# Designing a nanobody against the toxin RelE

The target is the addiction module toxin RelE from Alphaproteobacteria.

Target sequence: MKIVRTRRYLKDLKRIRATEAKVAALHASIVANPAAGDVVIGLKGVRKIRFPLGNKGKSGGGRAVYLLMIGDDVAVMLKAYAKNEQADLSADDCKAIFSAIKEMTDD

Starting nanobody, numbered sequentially along the chain: EVQLVESGGGLVQPGGSLRLSCTTSTSLSDVWMMGWYRQAPGKQRELVASIIHKRFRNYADSMKGRFTISRDNARNTVFLEMNNLTTEDTAVYYCNADVLLPSGRPEDYWGQGTQVTVSS

The predicted pose of the binder on its target:
Amino acid sequence: MKIVRTRRYLKDLKRIRATEAKVAALHASIVANPAAGDVVIGLKGVRKIRFPLGNKGKSGGGRAVYLLMIGDDVAVMLKAYAKNEQADLSADDCKAIFSAIKEMTDD
Amino acid sequence: EVQLVESGGGLVQPGGSLRLSCTTSTSLSDVWMMGWYRQAPGKQRELVASIIHKRFRNYADSMKGRFTISRDNARNTVFLEMNNLTTEDTAVYYCNADVLLPSGRPEDYWGQGTQVTVSS
């Protein structure tokens, strides 16, 4: 299983201050069980998975959003956010996810 | 409102091949996902194949290596190439589209279906 990271995802990880160890563990868990994340209604193939954030004095967890294409053996990491930052994906997030996929596939 | 029109179904012998087509009334550049589902009598509708945008493909396990999904954005058409058909592939095949509206709200559209019959 190949983990592909988008520019937005990398920016999100910096914003929420996800540690490298937590991110590595998240990616390993997806490789081990790609279908573990919850299906995002309305964006078929897109899943959302919880992961812990390593931050002293901070409570709560993170969410990672990824596109799972088992036929291509790929998980594309699209977005990350802290649980206390937002409860669920917004309409603007769906637009951003679609745009990210288009940038990856359009010439 | 998006309309989907399937074609290419029919009768075929075991081991044979068919190509299904689904033409959309909207530009495929605005479509998040195109998919093919099927429903045999007495069974639930199941995913056969999907394609997100123009590259990321997914197939149900039983269709791996036999079925191929592709899209032609210029013709607003998605295809399902089906090879090595067996009687267990007999079903009504439905085209499905997930469209992301300008508001950012996803909407789900279905065709009327096309019958595929594999008979010995």

All structures and outcomes here are computed predictions, not experimental measurements.

## Candidate 1

Do D30I, R55Y and F56V make the nanobody a weaker binder?

Prediction: Yes, weaker, so the starting design remains the current lead.

In the binder's CDR2, F56 rests against target L67, M69, V76, I101 and T105, and R55 also meets T105. Binder D30, in CDR1, only grazes target F98. The variant cannot be placed reliably, so its contacts are unknown. Valine may be too small for the hydrophobic patch under F56, though no mutation is tested alone.

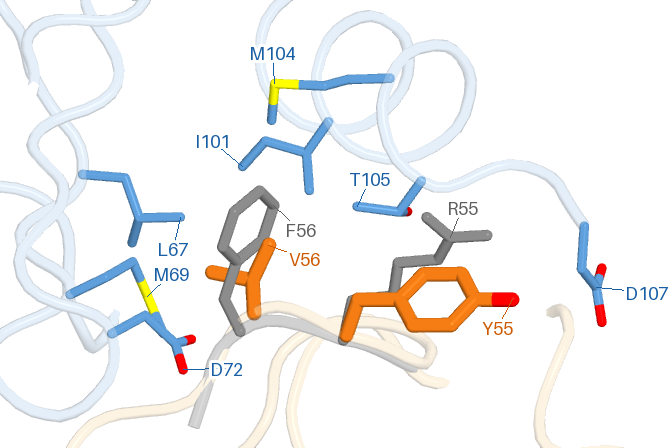
F56V and R55Y near target L67, M69, I101 and T105, with old side chains gray, new ones orange and target residues blue. In every panel, a dashed line is a polar contact in that particular model; the text counts only contacts that most of the models share.

## Candidate 2

With R57M, S103G and G104N, is the binder better, worse or equivalent?

Prediction: A worse binder, and the mutations are dropped.

Binder R57, in CDR2, hydrogen bonds to target D72 through its backbone, which methionine could also do. Binder S103 and G104, in CDR3, skim the target helix around A91 and K95. The variant's position is uncertain, and these contacts do not explain the loss.

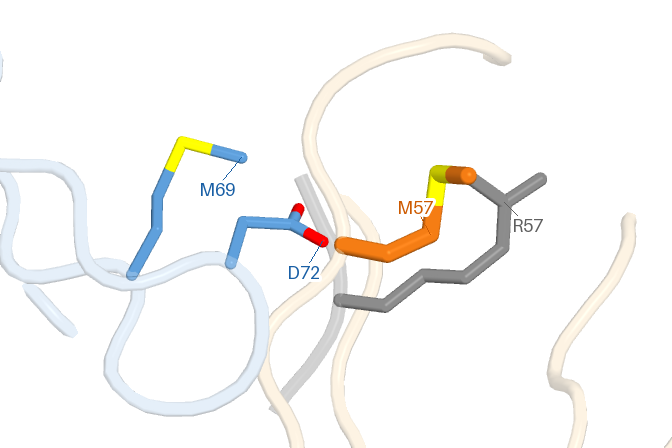
R57M beside target M69 and D72.

## Candidate 3

Is the I52L and P102W variant better, worse or the same as the current lead?

Prediction: Worse, so neither mutation is kept.

Binder I52, in CDR2, lies against target L67 and M69, while the backbone of P102, in CDR3, hydrogen bonds to target K95. Leucine stays hydrophobic but branches differently, and tryptophan adds bulk while removing proline's rigidity. With no dependable model of the complex, either could be responsible.

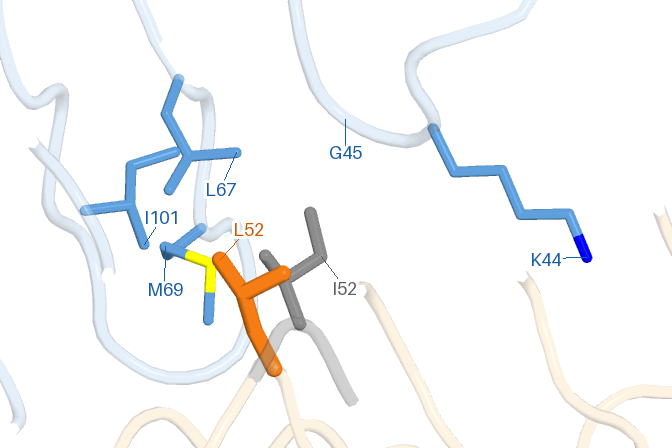
I52L near target L67, M69 and I101.

## Candidate 4

What is the verdict on L100I with G104V?

Prediction: Detrimental, and the current lead stands.

Binder L100, in CDR3, nestles against target C94, K95 and F98, and G104 sits lightly on the same helix. Both replacements branch close to the backbone and could restrict the loop's shape. That is an inference, since the variant has no clear placement.

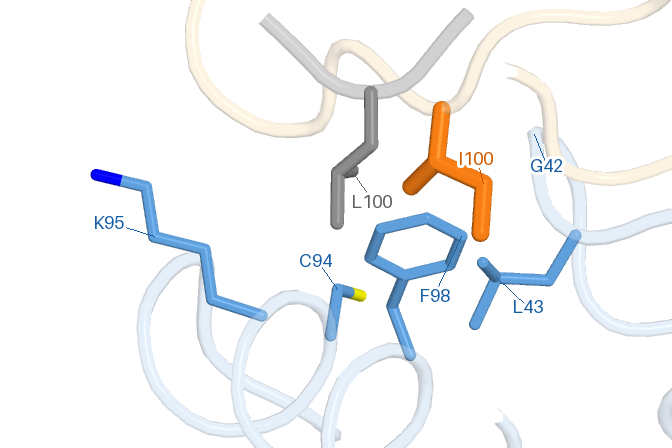
L100I beside target C94, K95 and F98.

## Candidate 5

What is the expected effect of P102W alone?

Prediction: It is expected to diminish binding and is set aside.

This isolates a mutation from candidate 3. Binder P102 meets target K95 through a backbone hydrogen bond, so its ring may serve mainly to shape CDR3. Tryptophan cannot constrain the backbone in that way, and the variant's binding mode is unresolved.

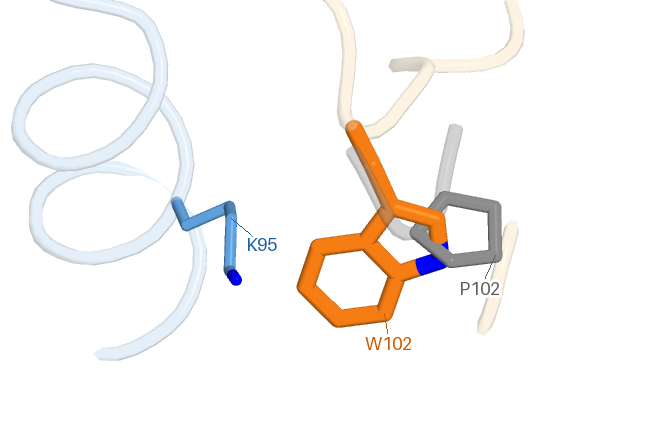
P102W beside target K95.

## Candidate 6

Does V31M make this a weaker binder?

Prediction: Yes, weaker, so valine stays.

Binder V31, in CDR1, makes only glancing contact with target F98, and the methionine variant yields no trustworthy arrangement. The contacts do not account for the result.

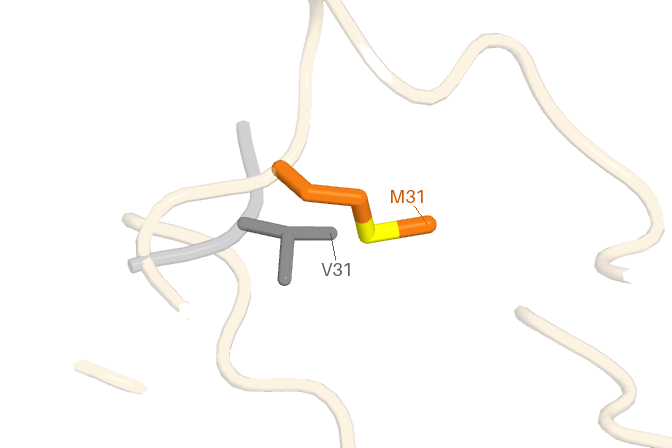
V31M, with no target residue close enough to be drawn.

## Candidate 7

Do G104H and D108Y give a better, worse or equivalent binder?

Prediction: A worse binder, and both are discarded.

Binder D108, in CDR3, forms a salt bridge with target K44, which an uncharged tyrosine cannot maintain. Histidine also adds a ring where binder G104 brushes target A91, C94 and K95. Either change could hurt, and the new contacts cannot be established.

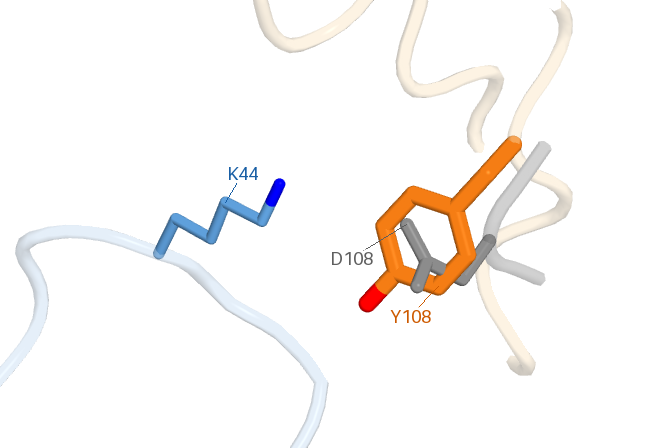
D108Y beside target K44.

## Candidate 8

Is the W32S, S50N and P106F variant better, worse or the same?

Prediction: Worse, leaving the current lead unchanged.

Binder W32, in CDR1, fits among target L43, V46, I97, F98 and I101 and hydrogen bonds to the K44 backbone. Binder S50, in CDR2, grazes target M69, and P106, in CDR3, rests on target G42. The variant is not placed with confidence. Shrinking the tryptophan to serine is the likeliest cause, although it is not isolated.

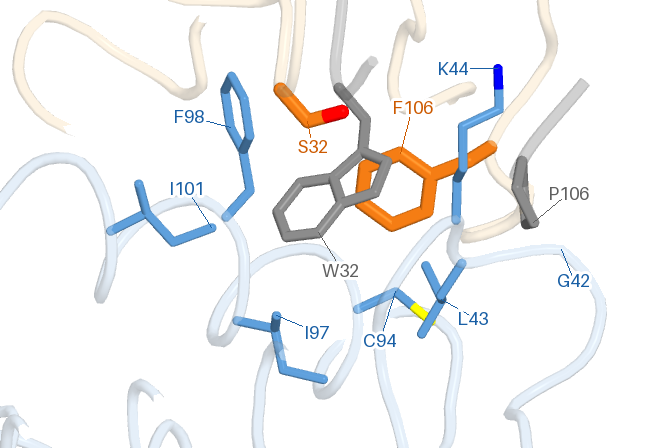
W32S and P106F near target G42, L43, K44, I97, F98 and I101.

## Candidate 9

What is the verdict on G104F?

Prediction: Detrimental, so glycine stays.

Binder G104 has only slight contact with target A91, C94 and K95, and phenylalanine produces no convincing complex in which to look for more. Because this mutation comes alone, it suggests that CDR3 needs glycine's small size or backbone freedom here.

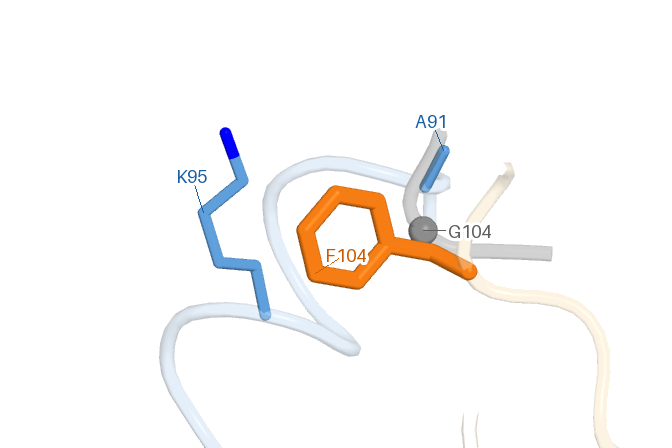
G104F near target A91 and K95.

## Candidate 10

How are D98L and P106F expected to affect binding?

Prediction: They are expected to diminish it, and the pair is not adopted.

Binder D98, in CDR3, lies against target K44 and forms a salt bridge with it, while binder P106 contacts target G42. The variant's placement is unclear. Leucine offers no polar group to the lysine or the nearby backbone, which may be the cost.

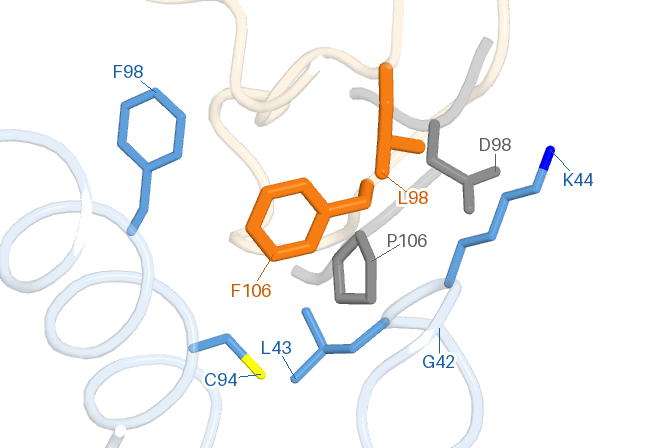
P106F and D98L near target G42, L43, K44, C94 and F98.

## Candidate 11

Do H53Y and D98K weaken the binder?

Prediction: Yes, it is weaker, and the current lead holds.

Binder H53, in CDR2, leans on target I101, K102 and T105 and hydrogen bonds to T105 and D106. D98K replaces a salt bridge partner of target K44 with another positive charge. Repulsion is a plausible explanation, but the variant has no reliable pose, and this pairing cannot show what tyrosine does alone.

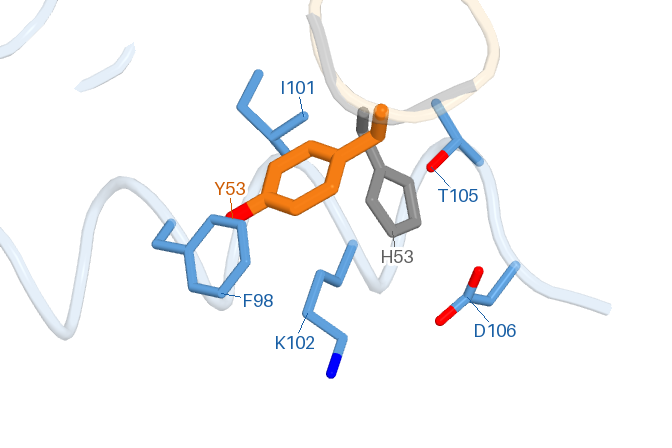
H53Y laid onto the earlier design's pose, near target F98, I101, K102, T105 and D106.

## Candidate 12

With S103D and G104T, is the binder better, worse or equivalent?

Prediction: A worse binder, so neither is retained.

Both binder positions sit at the fringe of the interface, near target A91 and K95. Aspartate could in principle pair with that lysine, but no dependable model supports it. The result fits the other losses seen when binder G104 is replaced, without separating the two mutations.

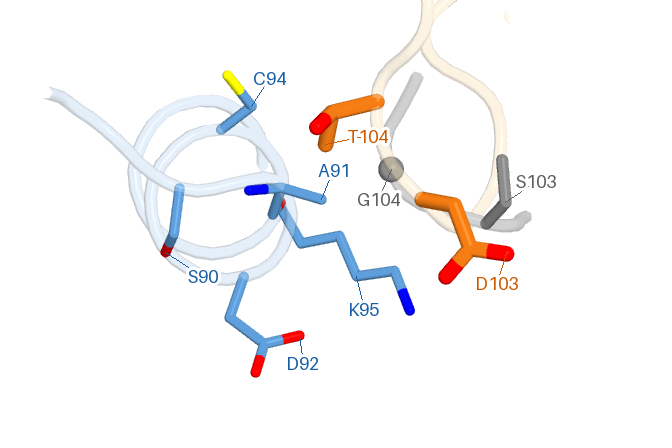
G104T and S103D laid onto the earlier design's pose, near target A91, D92, C94 and K95.

## Candidate 13

Is N58H better, worse or the same as the current lead?

Prediction: About the same, and asparagine is kept.

Binder N58, in CDR2, hydrogen bonds to the backbone of target G71. Histidine can also donate a hydrogen bond, but the variant's position is too uncertain to tell whether it does. Either the contact is replaceable or it contributes little.

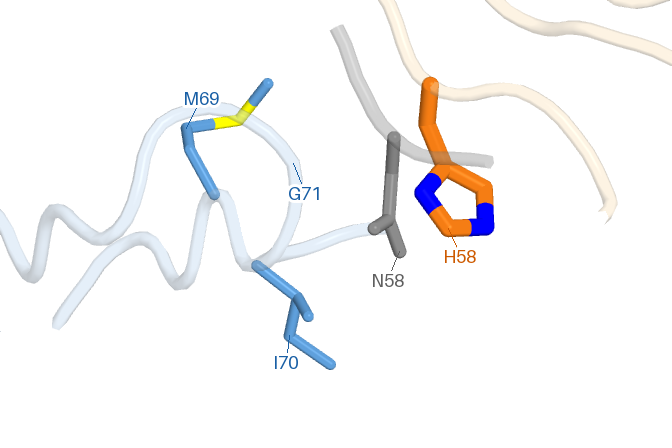
N58H near target M69, I70 and G71.

## Candidate 14

What is the verdict on K54H?

Prediction: Detrimental, so lysine stays.

Binder K54, in CDR2, runs alongside target T105 and forms a salt bridge with target D106. Histidine is shorter and mostly uncharged at neutral pH. Losing the charge pair probably explains the result, though the variant's own contacts are undetermined.

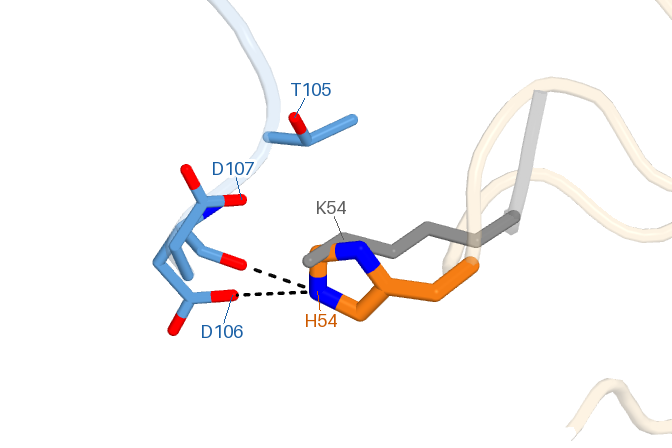
K54H near target T105, D106 and D107.

## Candidate 15

What is the expected effect of D30L, D98Q and P106F?

Prediction: They are expected to enhance binding, and this becomes the current lead.

Binder Q98 gives up the salt bridge to target K44 but stays against that residue and hydrogen bonds to the backbone of G42 and K44. Binder F106 reaches target L43, C94 and F98, a hydrophobic surface suited to its ring, whereas proline met only G42. Binder L30, like the aspartate before it, merely grazes target F98. Elsewhere, binder H53 loses its hydrogen bond to target T105, and binder L100 loses contact with target C94.

Candidate 10 also carries P106F, but with leucine at binder position 98. The contrast suggests that glutamine's amide matters, although D30L differs too and no single mutation can take the credit.

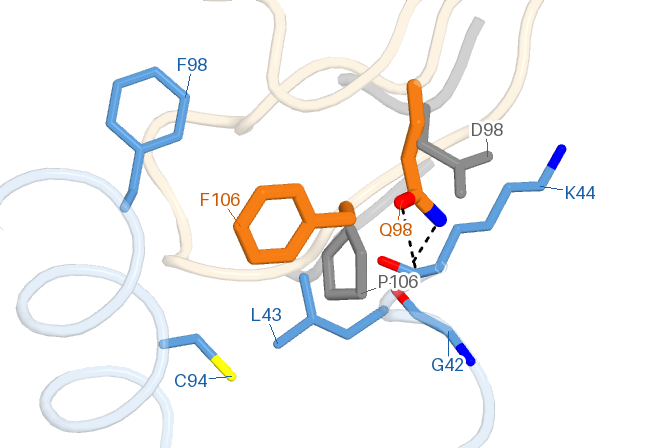
D98Q and P106F near target G42, L43, K44, C94 and F98.

## Candidate 16

Do M33F and L100Q make the new current lead a weaker binder?

Prediction: No, a stronger one, and both are carried forward.

Binder F33, in CDR1, lies against target K44 as methionine did, offering a flat ring to the lysine's long side chain. Binder Q100 keeps leucine's contact with target F98 but loses the one with K95.

The added contacts appear elsewhere. The backbone of binder S29 hydrogen bonds to target K102, binder H53 regains its bond to target T105, and binder R105 bonds to the backbone of target L89. The loops may be settling into a better fit, but the contributions of the two mutations cannot be separated.

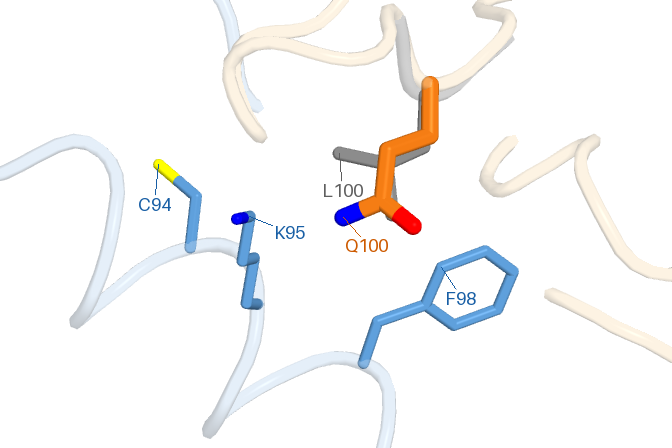
L100Q near target C94, K95 and F98.

## Candidate 17

Do R57V and Q98Y give a better, worse or equivalent binder?

Prediction: A far worse binder, and both are rejected.

In the current lead, binder R57 only brushes target M69, G71 and D72, while binder Q98 hydrogen bonds to the backbone of target G42 and K44. Tyrosine is bulkier and lacks the amide that makes those bonds. This makes it the likelier culprit, though the variant cannot be positioned reliably and R57V may contribute.

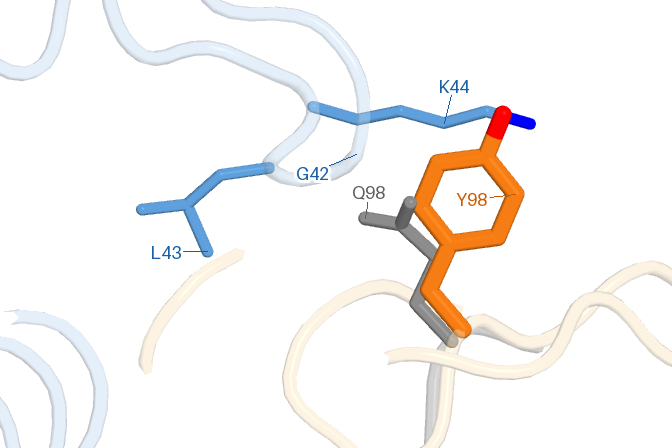
Q98Y laid onto the earlier design's pose, near target G42, L43 and K44.

## Candidate 18

Is the W32R, N58D and Q98D variant better, worse or the same?

Prediction: Far worse, so the current lead is unchanged.

Arginine brings a charge to the site where binder W32 meets target L43, V46, I97, F98 and I101. At binder positions 58 and 98, aspartate lacks the amide that bonds to the target backbone, at G71 for the first and G42 and K44 for the second. No credible complex emerges. Losing the tryptophan may matter most, but all three changes could add to the damage.

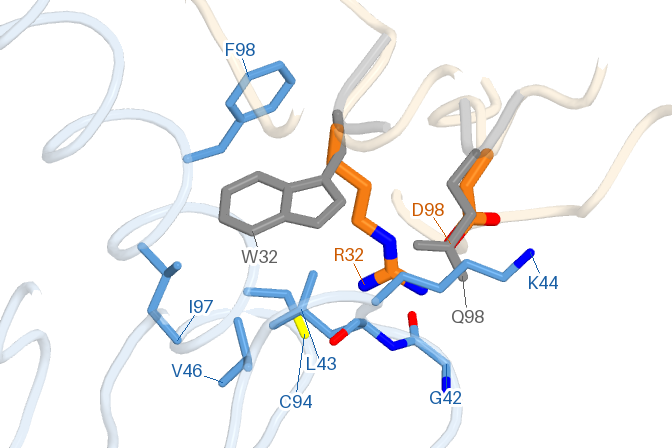
W32R and Q98D laid onto the earlier design's pose, near target L43, K44, V46, I97 and F98.

## Candidate 19

What is the verdict on H53Y alone?

Prediction: Beneficial, and it becomes the current lead.

Like histidine, binder Y53 lies against target F98, I101 and K102 and hydrogen bonds to D106. It gives up its contacts with target T105 and now also rests against D106. The larger ring may cover this stretch of helix better while its hydroxyl supplies a polar group.

The same mutation appears in the predicted loss of candidate 11. That points toward D98K as the problem there, though the rest of the binder has also changed since.

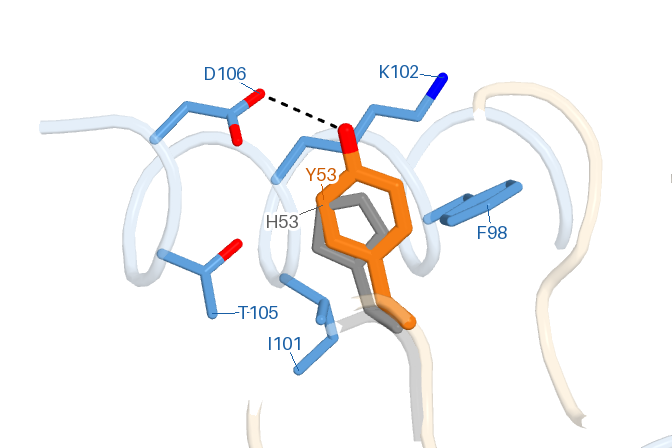
H53Y near target F98, I101, K102, T105 and D106.

## The resulting design

Candidate 19 is the best design overall, carrying D30L, M33F, H53Y, D98Q, L100Q and P106F. It is predicted to be a far better binder than the start, with moderate confidence in the modelled interface.

Final sequence: EVQLVESGGGLVQPGGSLRLSCTTSTSLSLVWFMGWYRQAPGKQRELVASIIYKRFRNYADSMKGRFTISRDNARNTVFLEMNNLTTEDTAVYYCNAQVQLPSGRFEDYWGQGTQVTVSS

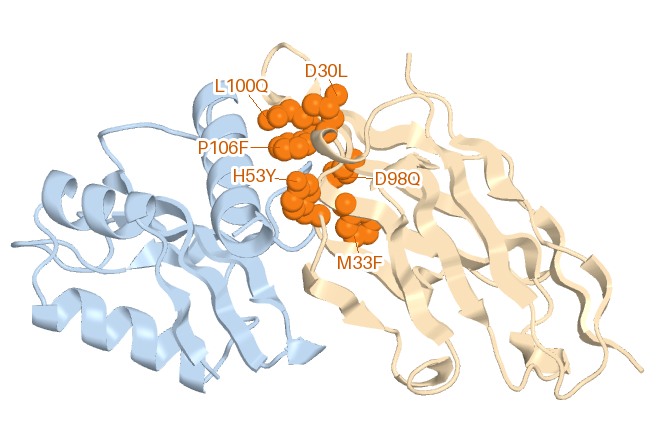
The whole final complex, with the target pale blue, the binder pale orange and the side chains that differ from the start as orange spheres.

## What this target wants from a binder

The predictions favor large aromatic side chains on the target's hydrophobic surface. Binder W32 covers target L43, V46, I97, F98 and I101, and binder F106 adjoins it at target L43, C94 and F98. Binder F56 and I52 share target L67 and M69. Tyrosine is preferred to histidine at binder position 53, along the helix from target F98 to D106.

They also favor polar partners for the target's charges. Target K44 receives a salt bridge from binder D108, hydrogen bonds from binder Y37 and N96, and nonpolar contact from binder F33. Binder Q98 suits the neighboring target backbone, and binder K54 supplies a positive charge for target D106.

The clearest mutations to avoid, each unfavorable alone in the predictions, are V31M, K54H, P102W and G104F. Combined mutations add less certain warnings against replacing binder W32, F56 or D108, against other side chains at G104, and against leucine, lysine or tyrosine at binder position 98.